Q: The target is a 2Fe-2S ferredoxin-type domain-containing protein from Burkholderiales.

Target sequence: MTDTPDPTDSAAYAVTLLPGQWRFLATGDDTLLAAAARAGVRIPSACRNGTCRTCMCRLAQGEVAYPGGRPGLTADEMEEGWILACVARPRADLRIDAPGASALEKTTPRPIITGPRR

Starting nanobody sequence: EVQLVESGGGVVQPGGSLRLSCAASGFTISDYNMYWYRQAAGIERELIASIDEGGKPLYVDSVKGRFTISRDNSENTMYLQMNSLRAEDTGLYYCAAIRYDYDNNEEYWGQGTLVTVSS

This is the structural model for those sequences.
Amino acid sequence: MTDTPDPTDSAAYAVTLLPGQWRFLATGDDTLLAAAARAGVRIPSACRNGTCRTCMCRLAQGEVAYPGGRPGLTADEMEEGWILACVARPRADLRIDAPGASALEKTTPRPIITGPRR
Amino acid sequence: EVQLVESGGGVVQPGGSLRLSCAASGFTISDYNMYWYRQAAGIERELIASIDEGGKPLYVDSVKGRFTISRDNSENTMYLQMNSLRAEDTGLYYCAAIRYDYDNNEEYWGQGTLVTVSS
């Protein structure tokens, strides 16, 4: 903690998953699946290598890249905004239609006492 | 009563520094990811920094290198050290504590503390 700060200085992008409006930060070195999991949000996945399309969701705003290679999406699907969250990495702030996303395990809602509203 | 209370906002010249605090009461922050948002007049609230339960910070590009988020679980408080402040940093700064967990789905928000950077 003293002499050598971590030199990996990737700035983070803001990611919003819809419709649930889950928000978190992800660097360009993070897959969306991994960043969501760190925030406590699960995006469905199976193969995690971009072939089975279980993590398929739709990019409403922003850009992603696939530095590990071509995803298992057609060119038409990619042009329409489809992405594979398990291998996609952000290149801008993102808004993503991910109706399959969920919290790990939801409990009964607590009463809403979220800071003062005065 | 559960509260997050921000403090430390104020008026500062460009290039100056401020340190914001976010003190929690009624719950402990140790199990929560903690977030700073800001909202400038006329635009939507933006997430600018986060610190997870293990203390790993992340920053958006506009603040990276200038702001430092930290947490002190023993004082039940999160901080934002803001250096090299610019006019575009002016806004209302909110903290949030968020836990999405096996049995819990909790969000707590503060009311905000105002930061004004003016020459």
């Amino acid at each position: 903690m003293t002499d050598t700060p971590d030199p990996t200085d990737s700035a983070a992008y803001a990611v919003t998953l819809l419709p649930g409006q889950w928000r978190f930060l992800a660097t360009g070195d993070d897959t969306l699946l991994a960043a969501a999991a760190r925030a406590g949000v699960r995006i469905p996945s199976a193969c995690r290598n971009g072939t089975c399309r279980t993590c398929m969701c739709r990019l409403a705003q922003g850009e992603v890249a696939y530095p590990g290679g071509r995803p298992g999406l057609t060119a038409d699907e990619m042009e329409e905004g489809w992405i594979l969250a398990c291998v996609a990495r952000p290149r801008a702030d993102l808004r993503i239609d991910a109706p399959g996303a969920s919290a790990l395990e939801k409990t009964t809602p607590r009463p809403i006492i979220t800071g003062p509203r005065r | 009563e559960v509260q997050l209370v921000e403090s430390g906002g104020g008026v500062v010249q460009p290039g100056g520094s401020l340190r914001l605090s976010c003190a929690a009461s009624g719950f402990t922050i140790s199990d929560y990811n903690m977030y700073w948002y800001r909202q400038a007049a006329g635009i939507e609230r933006e997430l600018i920094a986060s610190i997870d339960e293990g203390g790993k910070p992340l920053y958006v590009d506009s603040v990276k290198g200038r702001f430092t988020i930290s947490r002190d679980n023993s004082e039940n408080t999160m901080y934002l050290q803001m250096n090299s402040l610019r006019a575009e940093d002016t806004g209302l700064y909110y903290c949030a504590a968020i836990r999405y967990d096996y049995d819990n789905n909790e969000e707590y928000w503060g009311q905000g503390t105002l930061v004004t950077v003016s020459s």

A: All structures and binding changes discussed here are computational predictions rather than measurements.

Q: What happens when the first trial mutates the binder's tyrosine 100 to phenylalanine, in CDR3?

A: The mutation is predicted to weaken binding. Both rings rest against target Trp22, Gly40 and Val41, but the binder shifts without the hydroxyl, suggesting that this group helps position it.

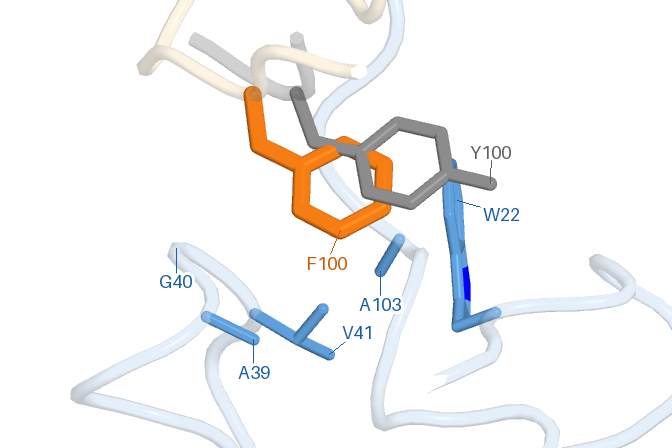
Tyrosine 100 (gray) to phenylalanine (orange), with target Trp22, Gly40 and Val41 in blue. These views use one predicted model apiece and draw its polar contacts as dashes; the text follows the consensus of the predictions, so the two can differ.

Q: What about tyrosine 35 to tryptophan in CDR1, with asparagine 105 to valine and glutamate 107 to leucine in CDR3?

A: Predicted binding weakens greatly. Tyr35 only grazes target Arg23 and Ala39 beforehand, and the other two make no consistent contact. The variant cannot be placed reliably, so the cause remains unclear.

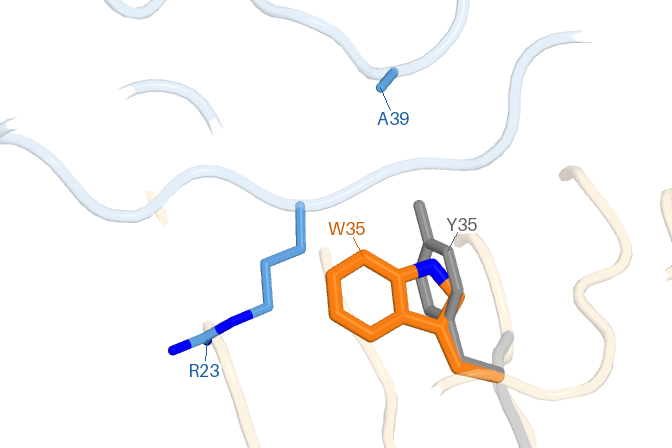
Tyrosine 35 to tryptophan, overlaid on the parent pose near target Arg23 and Ala39.

Q: And tyrosine 100 to isoleucine?

A: This is predicted to weaken binding sharply, leaving no dependable pose. A branched aliphatic chain probably cannot replace the broad aromatic face lying against target Trp22, Gly40 and Val41.

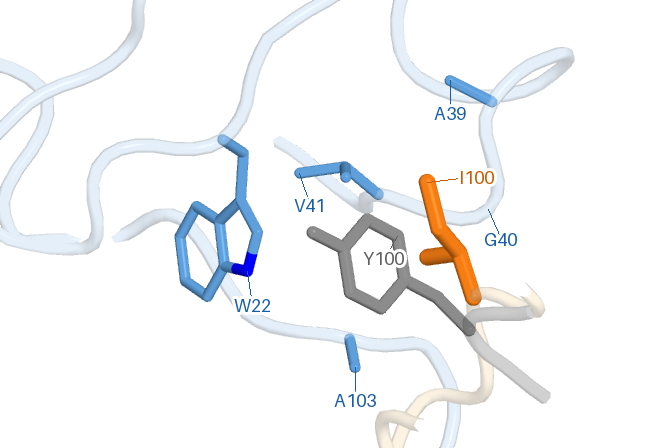
Tyrosine 100 to isoleucine, overlaid on the parent pose beside target Trp22, Gly40 and Val41.

Q: How does aspartate 101 to tyrosine, in CDR3, fare?

A: It is predicted to strengthen binding, and this variant becomes the parent sequence. Aspartate just brushes target Leu104, whereas tyrosine lies against Lys106 and Thr107 in a shifted pose. The ring likely offers this target loop more packing surface.

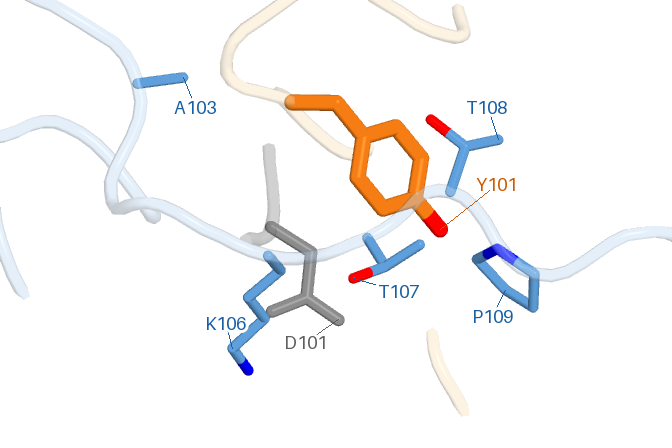
Aspartate 101 to tyrosine near target Lys106 and Thr107, with the old binder overlaid on the new pose.

Q: What does serine 50 to leucine do in CDR2?

A: Binding is predicted to weaken greatly. Either residue contacts target Leu25, and the binder even gains polar contacts with target Arg23. The contacts do not explain the loss, though leucine may be too bulky here.

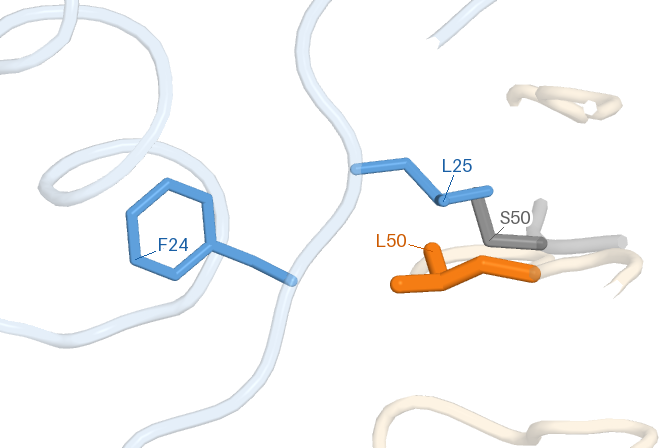
Serine 50 to leucine, beside target Phe24 and Leu25.

Q: And lysine 56 to arginine, also in CDR2?

A: Predicted binding is essentially unchanged, and the parent sequence keeps lysine. Both place a positive charge near target Arg38, so any repulsion presumably persists.

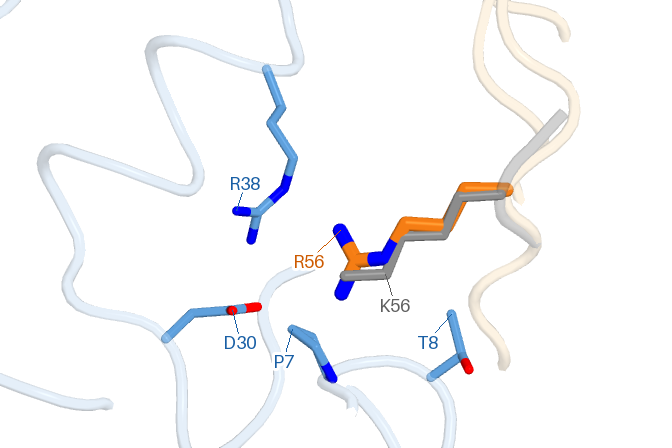
Lysine 56 to arginine, with target Asp30 and Arg38.

Q: What comes of isoleucine 98 to phenylalanine in CDR3?

A: This mutation is predicted to strengthen binding and joins the parent sequence. Isoleucine has no lasting contact, and phenylalanine only skims target Arg23. The benefit may be indirect, since binder Asn105 trades packing against target Trp22 for hydrogen bonds to that residue and the Gly20 backbone.

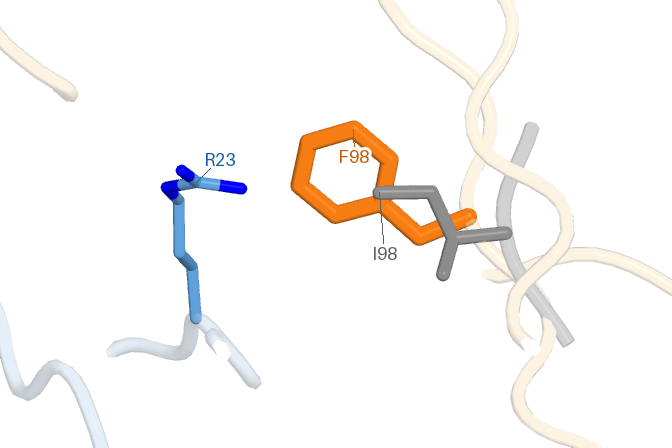
Isoleucine 98 to phenylalanine, near target Arg23.

Q: What if a trial returns tyrosine 101 to aspartate?

A: A large weakening is predicted. Aspartate contacts target Lys106 and hydrogen-bonds to its backbone, but the ring's packing against Thr107 disappears. Binder Asn105 also loses its bond to target Gly20, and binder Arg99 approaches the like-charged target Arg110.

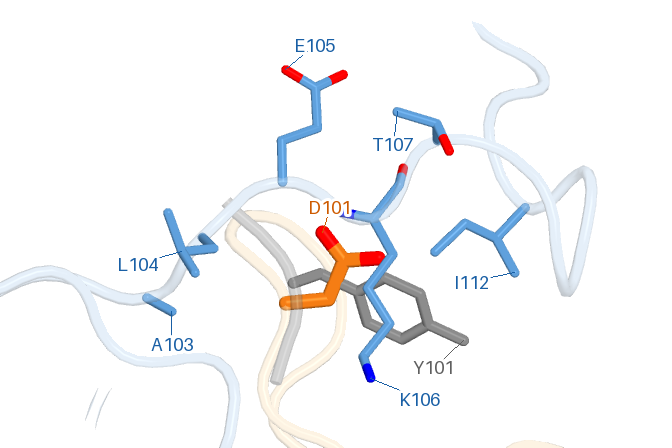
Tyrosine 101 to aspartate, beside target Lys106 and Thr107.

Q: How about lysine 56 to arginine and proline 57 to threonine in CDR2, plus tyrosine 101 to aspartate?

A: Together they are predicted to weaken binding severely. Arg56 gains a salt bridge to target Asp30, while position 57 stays unengaged. The pose shifts, Asp101 only grazes the target, and binder Asn105 loses its hydrogen bonds. Given its effect alone, Asp101 could account for the decline.

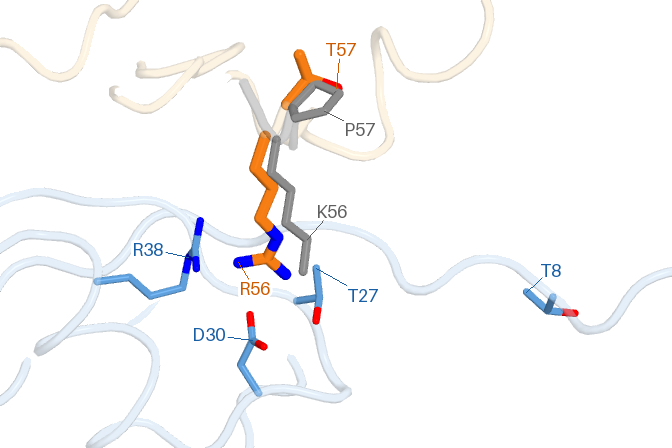
Lysine 56 to arginine and proline 57 to threonine, with target Asp30 and Arg38.

Q: And leucine 58 to tyrosine in CDR2, with tyrosine 101 to asparagine and glutamate 107 to lysine?

A: Expected binding is much weaker, with no trustworthy pose. In the parent sequence, Leu58 meets target Leu25, Tyr101 meets target Thr107, and Glu107 forms a salt bridge with target Arg23. Lysine could repel that arginine, but the mutations' effects cannot be separated.

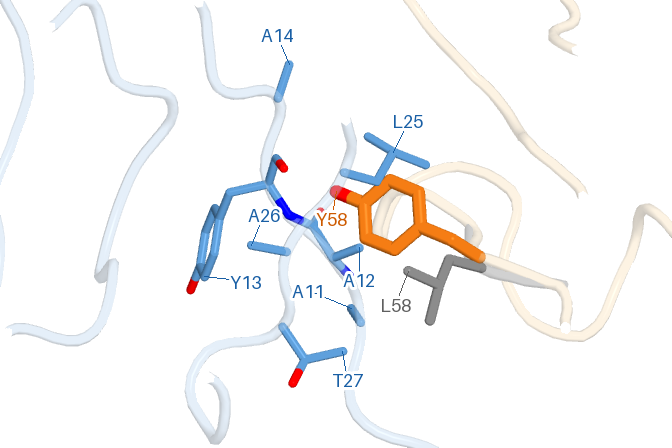
Leucine 58 to tyrosine, overlaid on the parent pose near target Ala12 and Leu25.

Q: What about serine 50 to alanine, with arginine 99 to lysine and tyrosine 100 to arginine in CDR3?

A: This set is predicted to weaken binding greatly, and its placement is uncertain. It alters Ser50 against target Leu25, Arg99's salt bridge to target Glu105, and Tyr100 against target Trp22 and Val41. Losing the ring is a plausible contributor, although this trial does not isolate it.

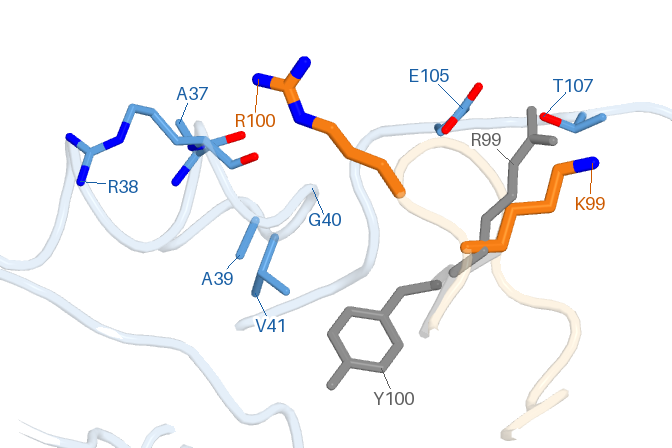
Tyrosine 100 to arginine and arginine 99 to lysine, overlaid on the parent pose near target Val41 and Glu105.

Q: What does asparagine 105 to lysine do?

A: It is predicted to weaken binding. Lysine keeps the hydrogen bond to target Gly20's backbone but merely rests against Trp22. Unlike lysine's amine, asparagine's amide can accept a hydrogen bond, which may suit tryptophan's ring NH.

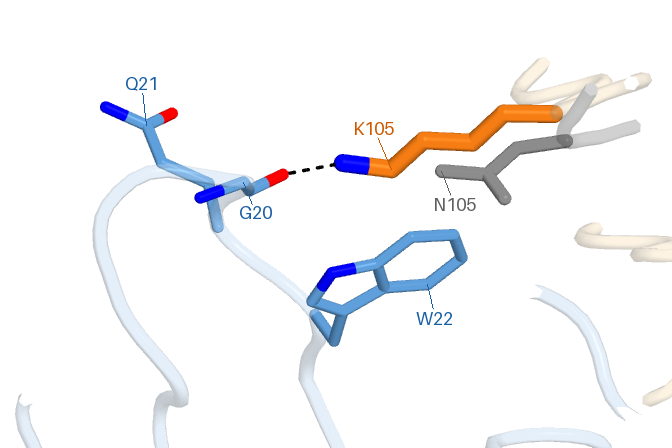
Asparagine 105 to lysine, beside target Gly20 and Trp22.

Q: And glutamate 107 to glutamine?

A: Predicted binding weakens sharply. The salt bridge to target Arg23 gives way to hydrogen bonds with Arg23 and the Gln21 backbone. The pose moves, and binder Asn105 loses its bond to target Trp22. Since side-chain size hardly changes, the negative charge appears important.

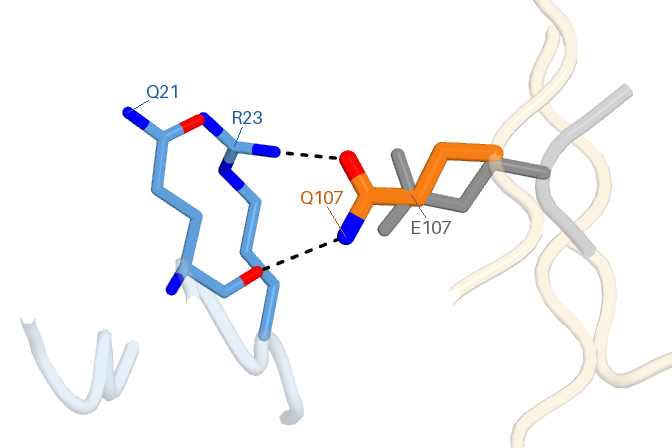
Glutamate 107 to glutamine, with target Gln21 and Arg23.

Q: How does serine 50 to glycine fare?

A: Binding is predicted to weaken. Contact with target Leu25 becomes marginal, and binder Asn105 no longer hydrogen-bonds to target Trp22. Alongside the leucine result, this suggests the position needs a side chain, but a small one.

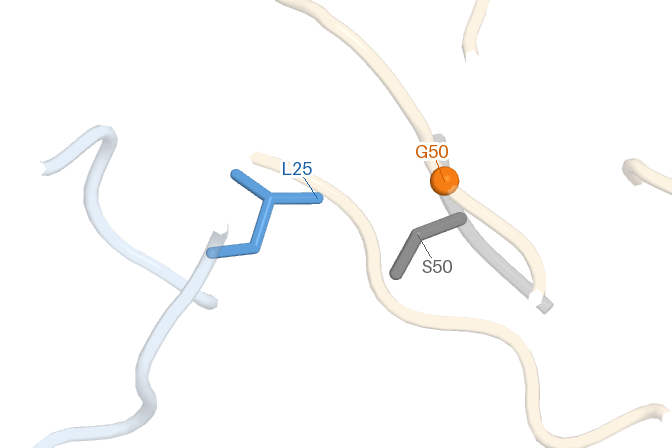
Serine 50 to glycine, beside target Leu25.

Q: What about aspartate 52 to glutamate and lysine 56 to arginine in CDR2, with glutamate 106 to isoleucine in CDR3?

A: The combination is predicted to strengthen binding, and all three enter the parent sequence. Where Asp52 has no stable contact, the longer glutamate forms a salt bridge with target Arg38 and touches Ala39. Arg56 pairs with target Asp30, though it remains near Arg38, and position 106 engages nothing consistently before or after. Binder Tyr101 and Tyr102 also gain packing against target Pro109 and Ser102, respectively. Arg56 alone makes little difference in an earlier parent, so Glu52 is an appealing explanation, but no variant tests it separately.

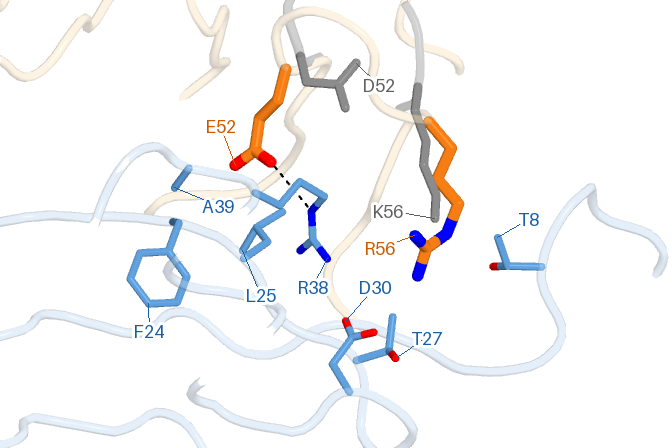
Lysine 56 to arginine and aspartate 52 to glutamate, with target Asp30, Arg38 and Ala39.

Q: And tyrosine 101 to methionine?

A: Predicted binding holds about level, and the parent sequence retains tyrosine. The ring lies along target Glu105, Thr107, Thr108 and Pro109, while methionine keeps Glu105 and Pro109. A sizeable, mostly nonpolar side chain therefore seems sufficient here.

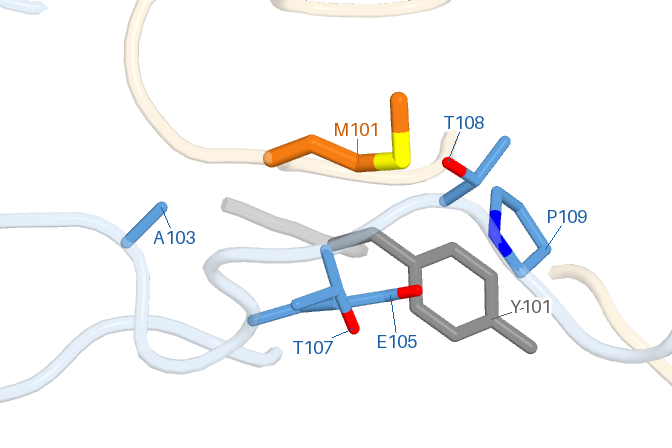
Tyrosine 101 to methionine, along target Glu105, Thr107, Thr108 and Pro109.

Q: What follows from tyrosine 100 to threonine, tyrosine 101 to histidine and aspartate 103 to arginine, all in CDR3?

A: They are predicted to weaken binding greatly. Thr100 contacts target Gly40 instead of Trp22, Val41 and Arg23. His101 only brushes target Ala103 and Leu104, and Arg103 loses aspartate's contacts with target Thr107 and Thr108. CDR3 loosens broadly, so no single mutation can be blamed.

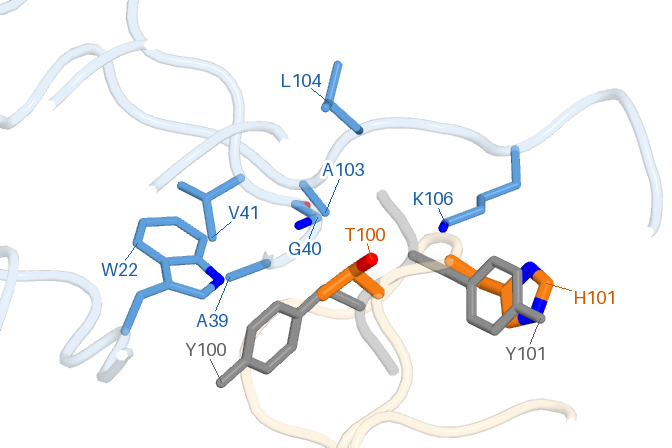
Tyrosine 100 to threonine and tyrosine 101 to histidine, near target Trp22, Gly40, Ala103 and Leu104.

Q: How about glutamate 52 to arginine, phenylalanine 98 to tyrosine and tyrosine 101 to aspartate?

A: Modelled binding weakens steeply, and no reliable pose emerges. Arginine replaces the acidic partner of target Arg38, and aspartate removes the ring lying along the target's Glu105 to Pro109 loop. Either could hurt, while the effect of a hydroxyl at position 98, near target Arg23, is unresolved.

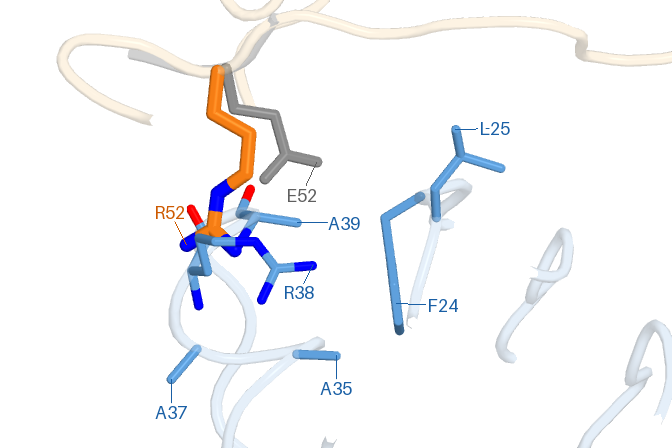
Glutamate 52 to arginine, overlaid on the parent pose beside target Arg38 and Ala39.

Q: And leucine 58 to glutamate, with arginine 99 to lysine and asparagine 104 to leucine in CDR3?

A: This trial is predicted to weaken binding greatly. Glu58 still meets target Leu25 but brings negative charge near Asp30. Lys99 loses the salt bridge to target Glu105, and Leu104 loses a faint contact with target Thr108. Poorer charge pairing may contribute, though individual effects are unknown.

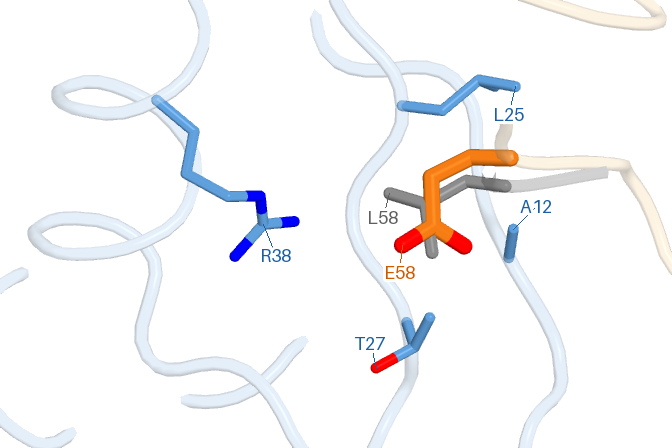
Leucine 58 to glutamate, near target Leu25 and Thr27.

Q: Which design comes out best overall?

A: It carries aspartate 52 to glutamate, lysine 56 to arginine, isoleucine 98 to phenylalanine, aspartate 101 to tyrosine and glutamate 106 to isoleucine, numbered sequentially rather than by an antibody scheme. Its interface is confidently modelled, and it is predicted to bind much more strongly than the starting nanobody.

Final sequence: EVQLVESGGGVVQPGGSLRLSCAASGFTISDYNMYWYRQAAGIERELIASIEEGGRPLYVDSVKGRFTISRDNSENTMYLQMNSLRAEDTGLYYCAAFRYYYDNNIEYWGQGTLVTVSS

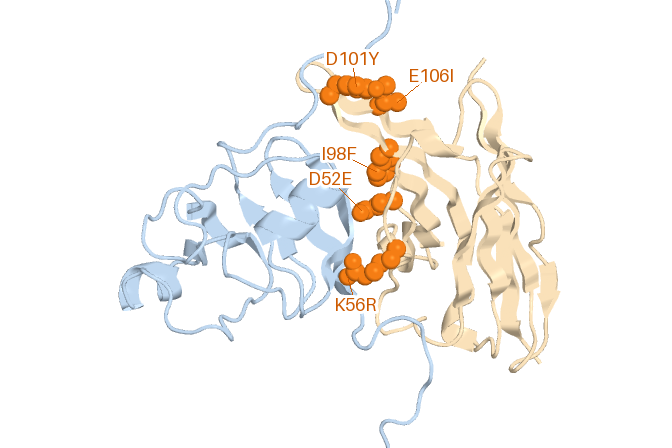
The final complex, with the target pale blue, the binder pale orange and the mutated side chains as orange spheres.

Q: What does this target want from a binder?

A: The predictions favor a CDR3 with tyrosine at 100, against target Trp22 and Val41, and a large packing residue at 101, tyrosine or methionine, along the target's Glu105 to Pro109 loop. They also favor phenylalanine at 98, asparagine at 105 for hydrogen bonds to target Gly20 and Trp22, and glutamate at 107 opposite target Arg23. Small Ser50 suits target Leu25, which binder Leu47 and Leu58 also cover.

The best design pairs binder Glu52, Arg56 and Arg99 with target Arg38, Asp30 and Glu105, respectively, although support for these salt bridges comes only from combined mutations.

The predictions argue against replacing Tyr100, even with phenylalanine, and against aspartate at 101, leucine or glycine at 50, lysine at 105, or removing the negative charge at 107.